Substitutions in a minibinder against a bacterial phosphatase

Our target is a phosphotyrosine protein phosphatase I domain-containing protein from Pseudomonadota: MLLNRPCSVLILCTGNSARSILGEALFNHAGNGRFRAYSAGSHPVGKVNPFALEQIARLDTDTSRFRSKSWDEFEGQQAPELDFVITVCGNAANETCPRFPGAPHHIHWGLPDPAAVTDSEDATRAAFAATFETLKARIEAVANYNAQDREQLAEFMRSLANVNNQEELCA

We start from this 70-residue minibinder: QPVSEAELLTREEVRAMGGDEENYEAYVYARRKGLPLEEVAARLRRQYAFYDEEVRRAAERFIEALLRRQ

The predicted pose of the binder on its target:
Amino acid sequence: MLLNRPCSVLILCTGNSARSILGEALFNHAGNGRFRAYSAGSHPVGKVNPFALEQIARLDTDTSRFRSKSWDEFEGQQAPELDFVITVCGNAANETCPRFPGAPHHIHWGLPDPAAVTDSEDATRAAFAATFETLKARIEAVANYNAQDREQLAEFMRSLANVNNQEELCA
Amino acid sequence: QPVSEAELLTREEVRAMGGDEENYEAYVYARRKGLPLEEVAARLRRQYAFYDEEVRRAAERFIEALLRRQ
């Protein structure tokens, strides 16, 4: 039931250093109090990419709160019950993830890895900015969508998998 | 010339060499563009200039292992 508490969202990426960190920050910032977001990875890098932190700083958010961490933290009795799990890595055959509490809906928002773009500092920054804007557009659309239940919201989330900017939303 | 898929290190092989997921993805990106390992190493070193010294040292160990495979 969406009416009485924020939806819990776990954003997954293998390394939990770039895309999933951006998604966590954006859901918590743009969610209008509707979302409590987390992020994790199957093989965490153990550090957050500085270019991800650079983008997150645009949200007037304490960037020191973000950690690269294992999805194992979301399996235990202390872990939050989840409503949605969103995968953002480009790996088409996602790794078998644990059973998370709350029987969450699974959504795939695969994105290119901006950290892999190593042609120049400017190219890397542009790739992170593009990823940030893509996630922002999808997350703002989710935050403004008036769903009747979790299933309808999950279907809406899945419909956004190919949206990369605000103009595509109006089509 | 693009490096064939049979010549690419797998995620598991990169991990066994001490590399992390960012190292793997940057390696694959560059090798698919046909870049030699010396250029892959240069790109990784440039990326790690934005991290603290301890993280840079760990990345350098992976980079040295990568270059020894030539």

The site is made largely of loops. On one side, the binder meets target residues T14, G15 and S17 and the stretch from H43 to F51. On the other, its second and third helices meet the acidic stretch from D113 to E121.

Every structure and outcome here is computed rather than measured. We compare each variant with the best design so far, which we call the reference.

1. We begin with A26L/Q47L. Binder A26 only grazes target A116 and T118, while Q47 brushes several target residues, including F51, V117 and T118. The predicted effect is strongly unfavorable for binding. No reliable pose emerges. Perhaps leucine fits poorly beside this loop, but we cannot separate the two substitutions.

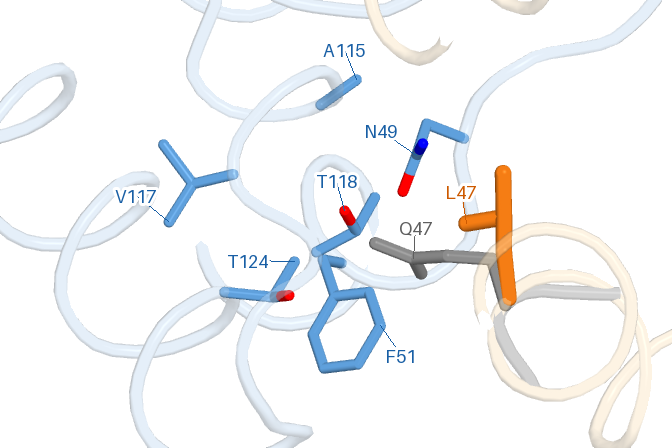
Q47L laid onto the reference pose, with the old side chain gray, the new one orange, and target residues including F51, V117 and T118 blue. Here and below, any dashes link polar atoms that lie close in one sampled model; the text follows the consensus of the predictions, so the two can differ.

2. E21M replaces a glutamate in the second helix that rests against target T14 and G15. Predicted affinity declines steeply from the reference. The binder can no longer be placed with confidence. Those target residues belong to the phosphate-binding loop typical of this enzyme family, so a carboxylate plausibly suits them better than an uncharged side chain.

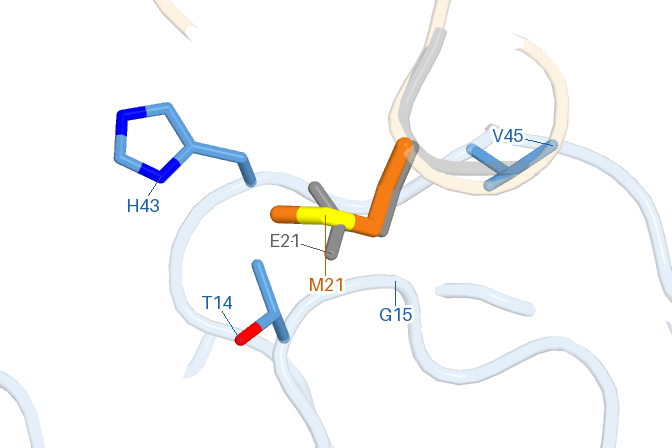
E21M laid onto the reference pose, near target T14, G15, H43 and V45.

3. In R15S/Y51F, we replace a first-helix arginine that hydrogen-bonds to target H43, and a loop tyrosine that bonds to target N49 and touches K47 and P50. This binder is predicted to underperform the reference badly. Its pose is uncertain. Serine has little reach and phenylalanine lacks the hydroxyl, so either could be responsible.

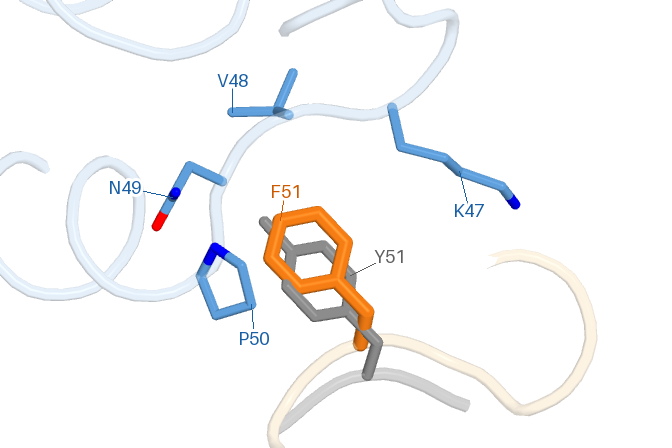
Y51F beside target K47, V48, N49 and P50.

4. R15V/Q47N shortens both the side chain against target H43 and the one lightly touching target V117 and T118. The binder bearing this pair is expected to engage the target less tightly than the reference does. We have no dependable structure, so lost reach is only a possible explanation.

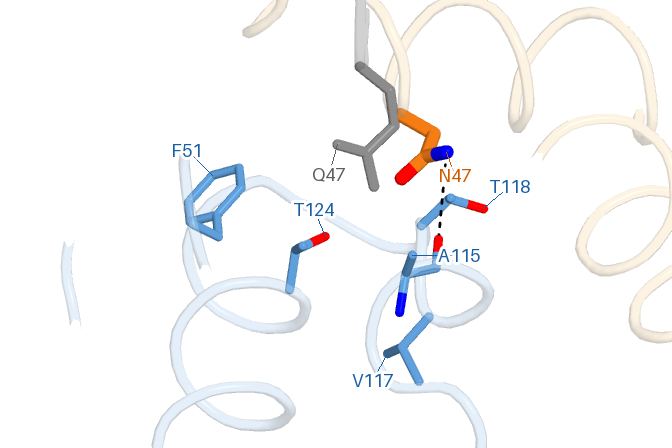
Q47N among target F51, A115, V117, T118 and T124.

5. Now take K33N, at a second-helix lysine that forms a salt bridge with target D119. What happens to predicted binding is that it falls sharply. The model settles on no clear pose. Asparagine is short and neutral, which suggests that the charge pair matters.

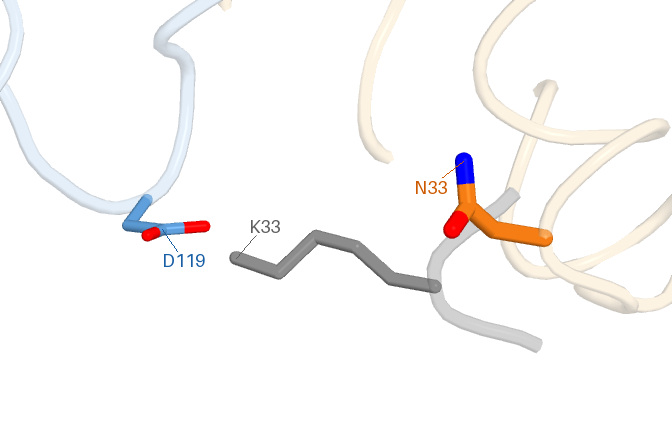
K33N and target D119.

6. E21N/E25I removes two acids from the second helix: E21, against target T14 and G15, and E25, close to the like charge of target D113. The variant shows greatly reduced binding in the prediction. Its contacts cannot be trusted. Any relief of repulsion may be outweighed by losing E21 or by the branched isoleucine.

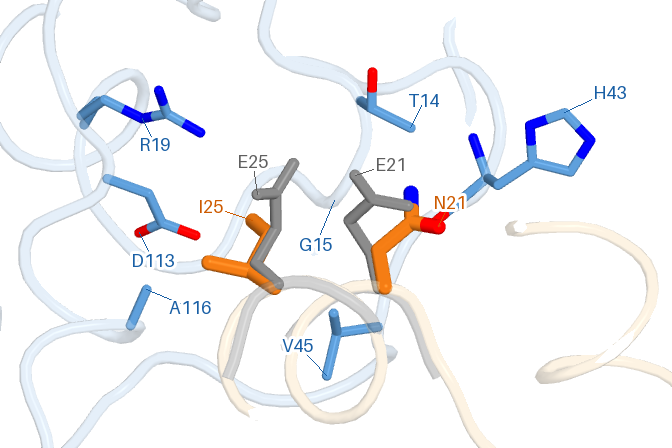
E21N/E25I laid onto the reference pose, with target residues including T14, G15, D113 and A116.

7. Still working from the starting design, we come to E25A/F50R. Binder E25 lies against target D113, and F50, in the third helix, against target F51 and E121. The predicted effect is favorable for binding, and this becomes the reference. A25 now touches target A116. R50 keeps the contact with target F51 and forms salt bridges with E54 and E121, although it also approaches the positive R125. Binder Y51 loses its hydrogen bond to target N49. Both substitutions probably suit an acidic surface, and neither can take the credit alone.

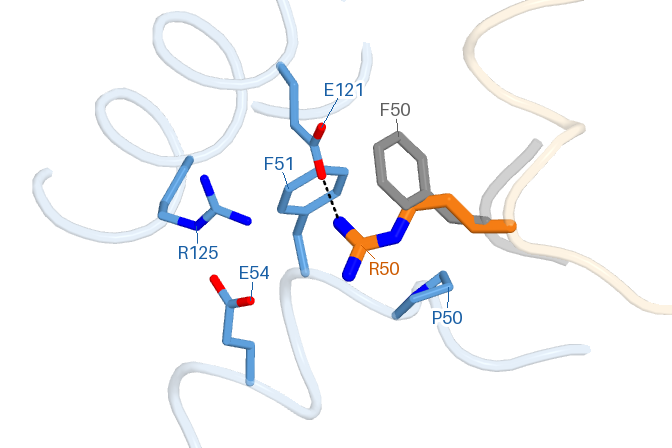
F50R among target P50, F51, E54, E121 and R125.

8. A25R/R46I changes the alanine against target A116 and a third-helix arginine that hydrogen-bonds to the backbone of target T118. Computed affinity drops far below the reference. No convincing complex is modelled. Arginine might crowd position 25 despite the nearby acid, and isoleucine's side chain cannot supply the hydrogen bond.

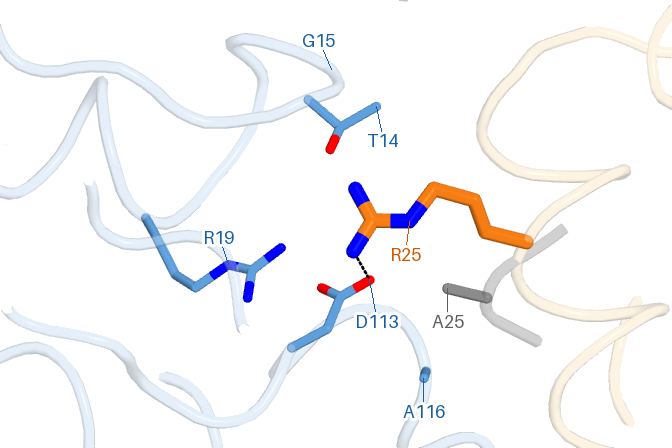
A25R near target T14, G15, R19, D113 and A116.

9. With E21I/A25T, we alter the contacts to target T14 and G15 and to target A116. By prediction, the binder underperforms the reference. I21 touches target T14 and A171 but not G15, and T25 hydrogen-bonds to target D113. Binder R11, Q47 and Y51 gain polar contacts, while some packing is lost, including binder R15 against target H43. The new bonds may fail to repay the loss of the E21 carboxylate.

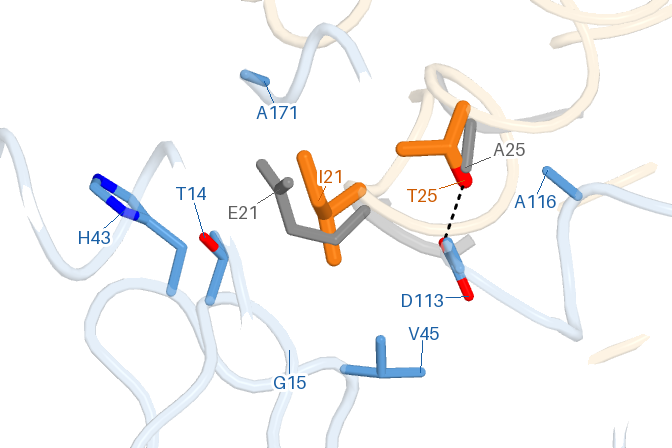
E21I/A25T with target residues including T14, G15, D113, A116 and A171.

10. Y29F removes the hydroxyl from a second-helix tyrosine that lies across target A116, V117 and D119 and hydrogen-bonds to D119. This binder is predicted to engage the target far less tightly than the reference does. The ring still meets A116 and V117, but the D119 contact disappears, as does the hydrogen bond from binder R43 to target T118. The hydroxyl seems to help organize the polar network around this loop.

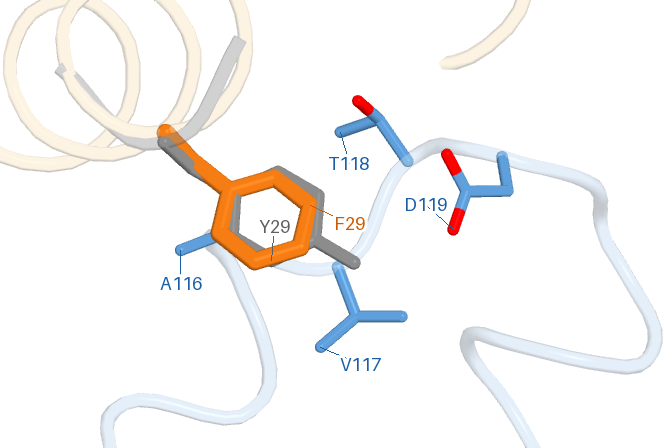
Y29F beside target A116, V117, T118 and D119.

11. Consider R15Y/N23Q. Binder R15 leans on target H43, while N23, in the second helix, has no consistent partner on the target. Predicted binding goes up, and we carry both substitutions forward. Y15 also lies against H43, Q23 makes no lasting target contact, and binder E22 loses its packing against target N49. An aromatic ring may suit the histidine, but the contacts do not explain the gain.

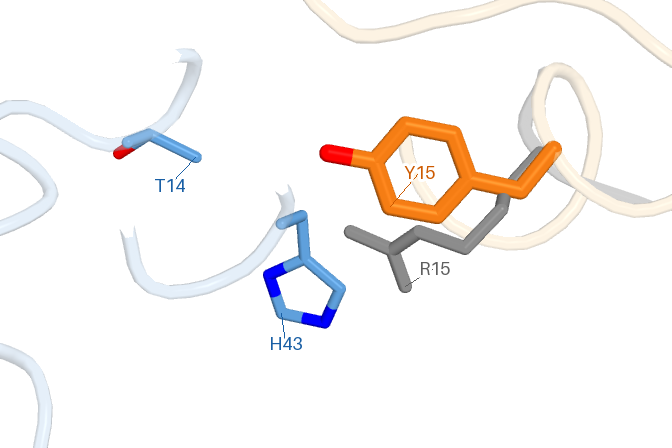
R15Y with target T14 and H43.

12. E22I/Y51I replaces two residues that hydrogen-bond to target N49, although the Y51 bond comes and goes between models. E22 also touches target A115, and Y51 target K47 and P50. The variant shows reduced binding in the calculation. It adopts a different pose, with I22 against target P112, A130 and T131, and I51 against G110, L111 and P112. The original polar groups probably help specify where the binder sits.

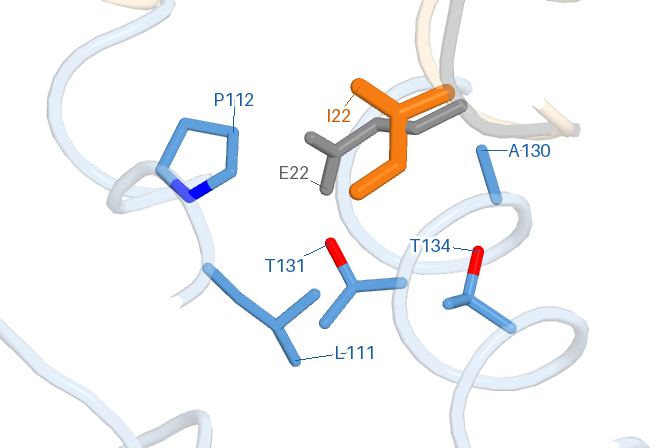
E22I with the reference binder laid onto the new pose, near target L111, P112, A130, T131 and T134.

13. A30N changes a second-helix alanine that has no regular contact with the target. The computed effect is favorable for binding, so this is our new reference. N30 hydrogen-bonds to target T118, while binder R43 gives up its bond to that residue, and binder E22 again rests on target N49. A small amide apparently reaches a polar partner that alanine cannot use.

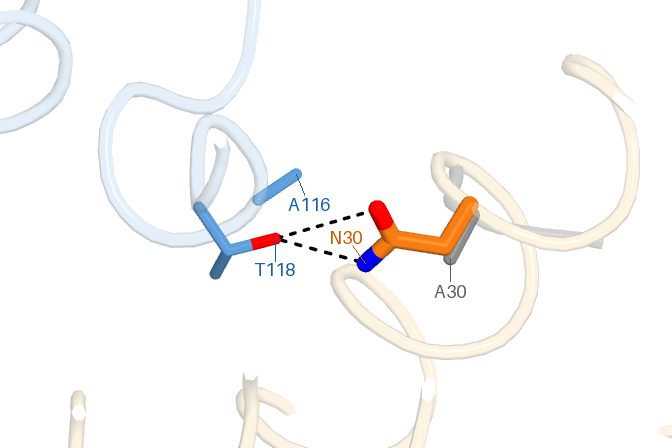
A30N beside target A116 and T118.

14. In D20N/E22D, the loop residue D20 starts against target V45, while E22 bonds to target S17 and N49 and touches A115. Predicted affinity shows no real departure from the reference, which we keep. N20 still meets V45. D22 retains both hydrogen bonds and adds contact with V45, but sits near the like charge of target D113. Binder Y51 loses its N49 bond, and binder V55 its contact with target K47. Preserving the bonds from position 22 may be why the pair is tolerated.

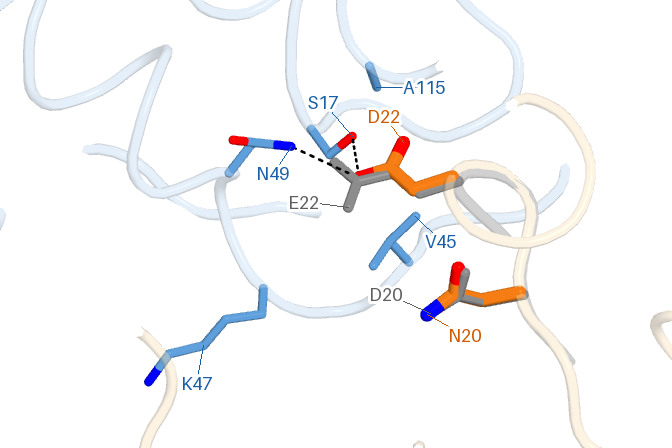
D20N/E22D among target S17, V45, K47, N49 and A115.

15. D20Q/Y51L changes two loop residues: D20, against target V45, and Y51, which bonds to target N49 and touches P50. We find a binder predicted to fall far short of the reference. Its placement is unresolved. Every variant replacing Y51 fares worse, hinting that tyrosine matters, but each also carries a second substitution.

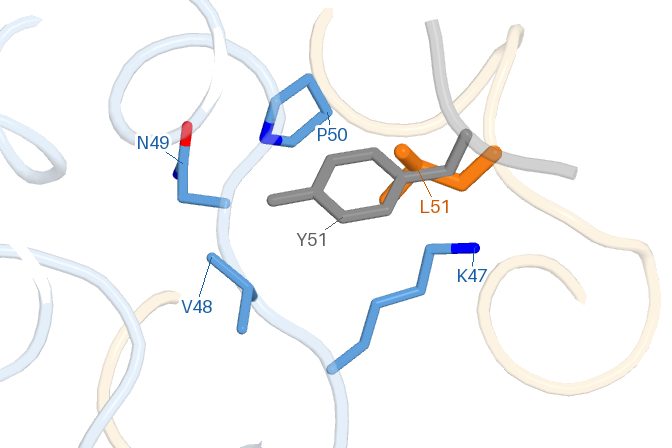
Y51L beside target K47, V48, N49 and P50.

The best design overall is variant 13, which carries R15Y/N23Q/E25A/A30N/F50R and is predicted to bind far better than the start: QPVSEAELLTREEVYAMGGDEEQYAAYVYNRRKGLPLEEVAARLRRQYARYDEEVRRAAERFIEALLRRQ

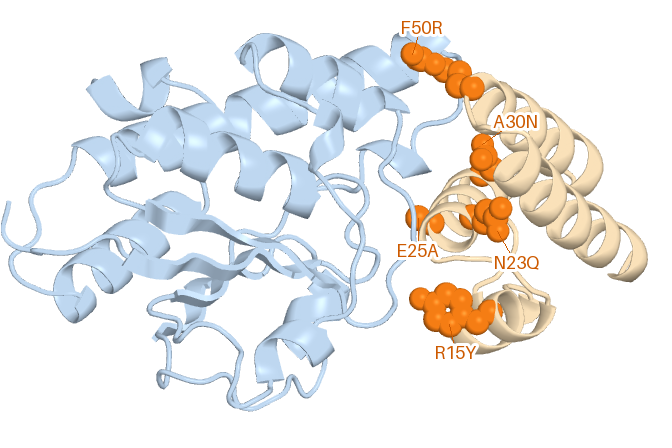
The final complex, with the target pale blue, the binder pale orange, and the side chains of R15Y/N23Q/E25A/A30N/F50R as orange spheres.

So what does this target want? The predictions favor hydrogen-bond donors and positive charge around target T118 and D119, supplied by binder Y29, N30, K33, R43 and R46. Single substitutions support the first three, and also glutamate at binder position 21, against target T14 and G15.

Paired substitutions give less certain guidance. They favor a small residue at binder position 25, arginine at 50 facing target E54 and E121, tyrosines at 15 and 51, and an acid at 22 that bonds to target S17 and N49. The predictions generally disfavor trading these polar contacts for hydrophobic side chains, even when the change is as small as removing the hydroxyl of binder Y29.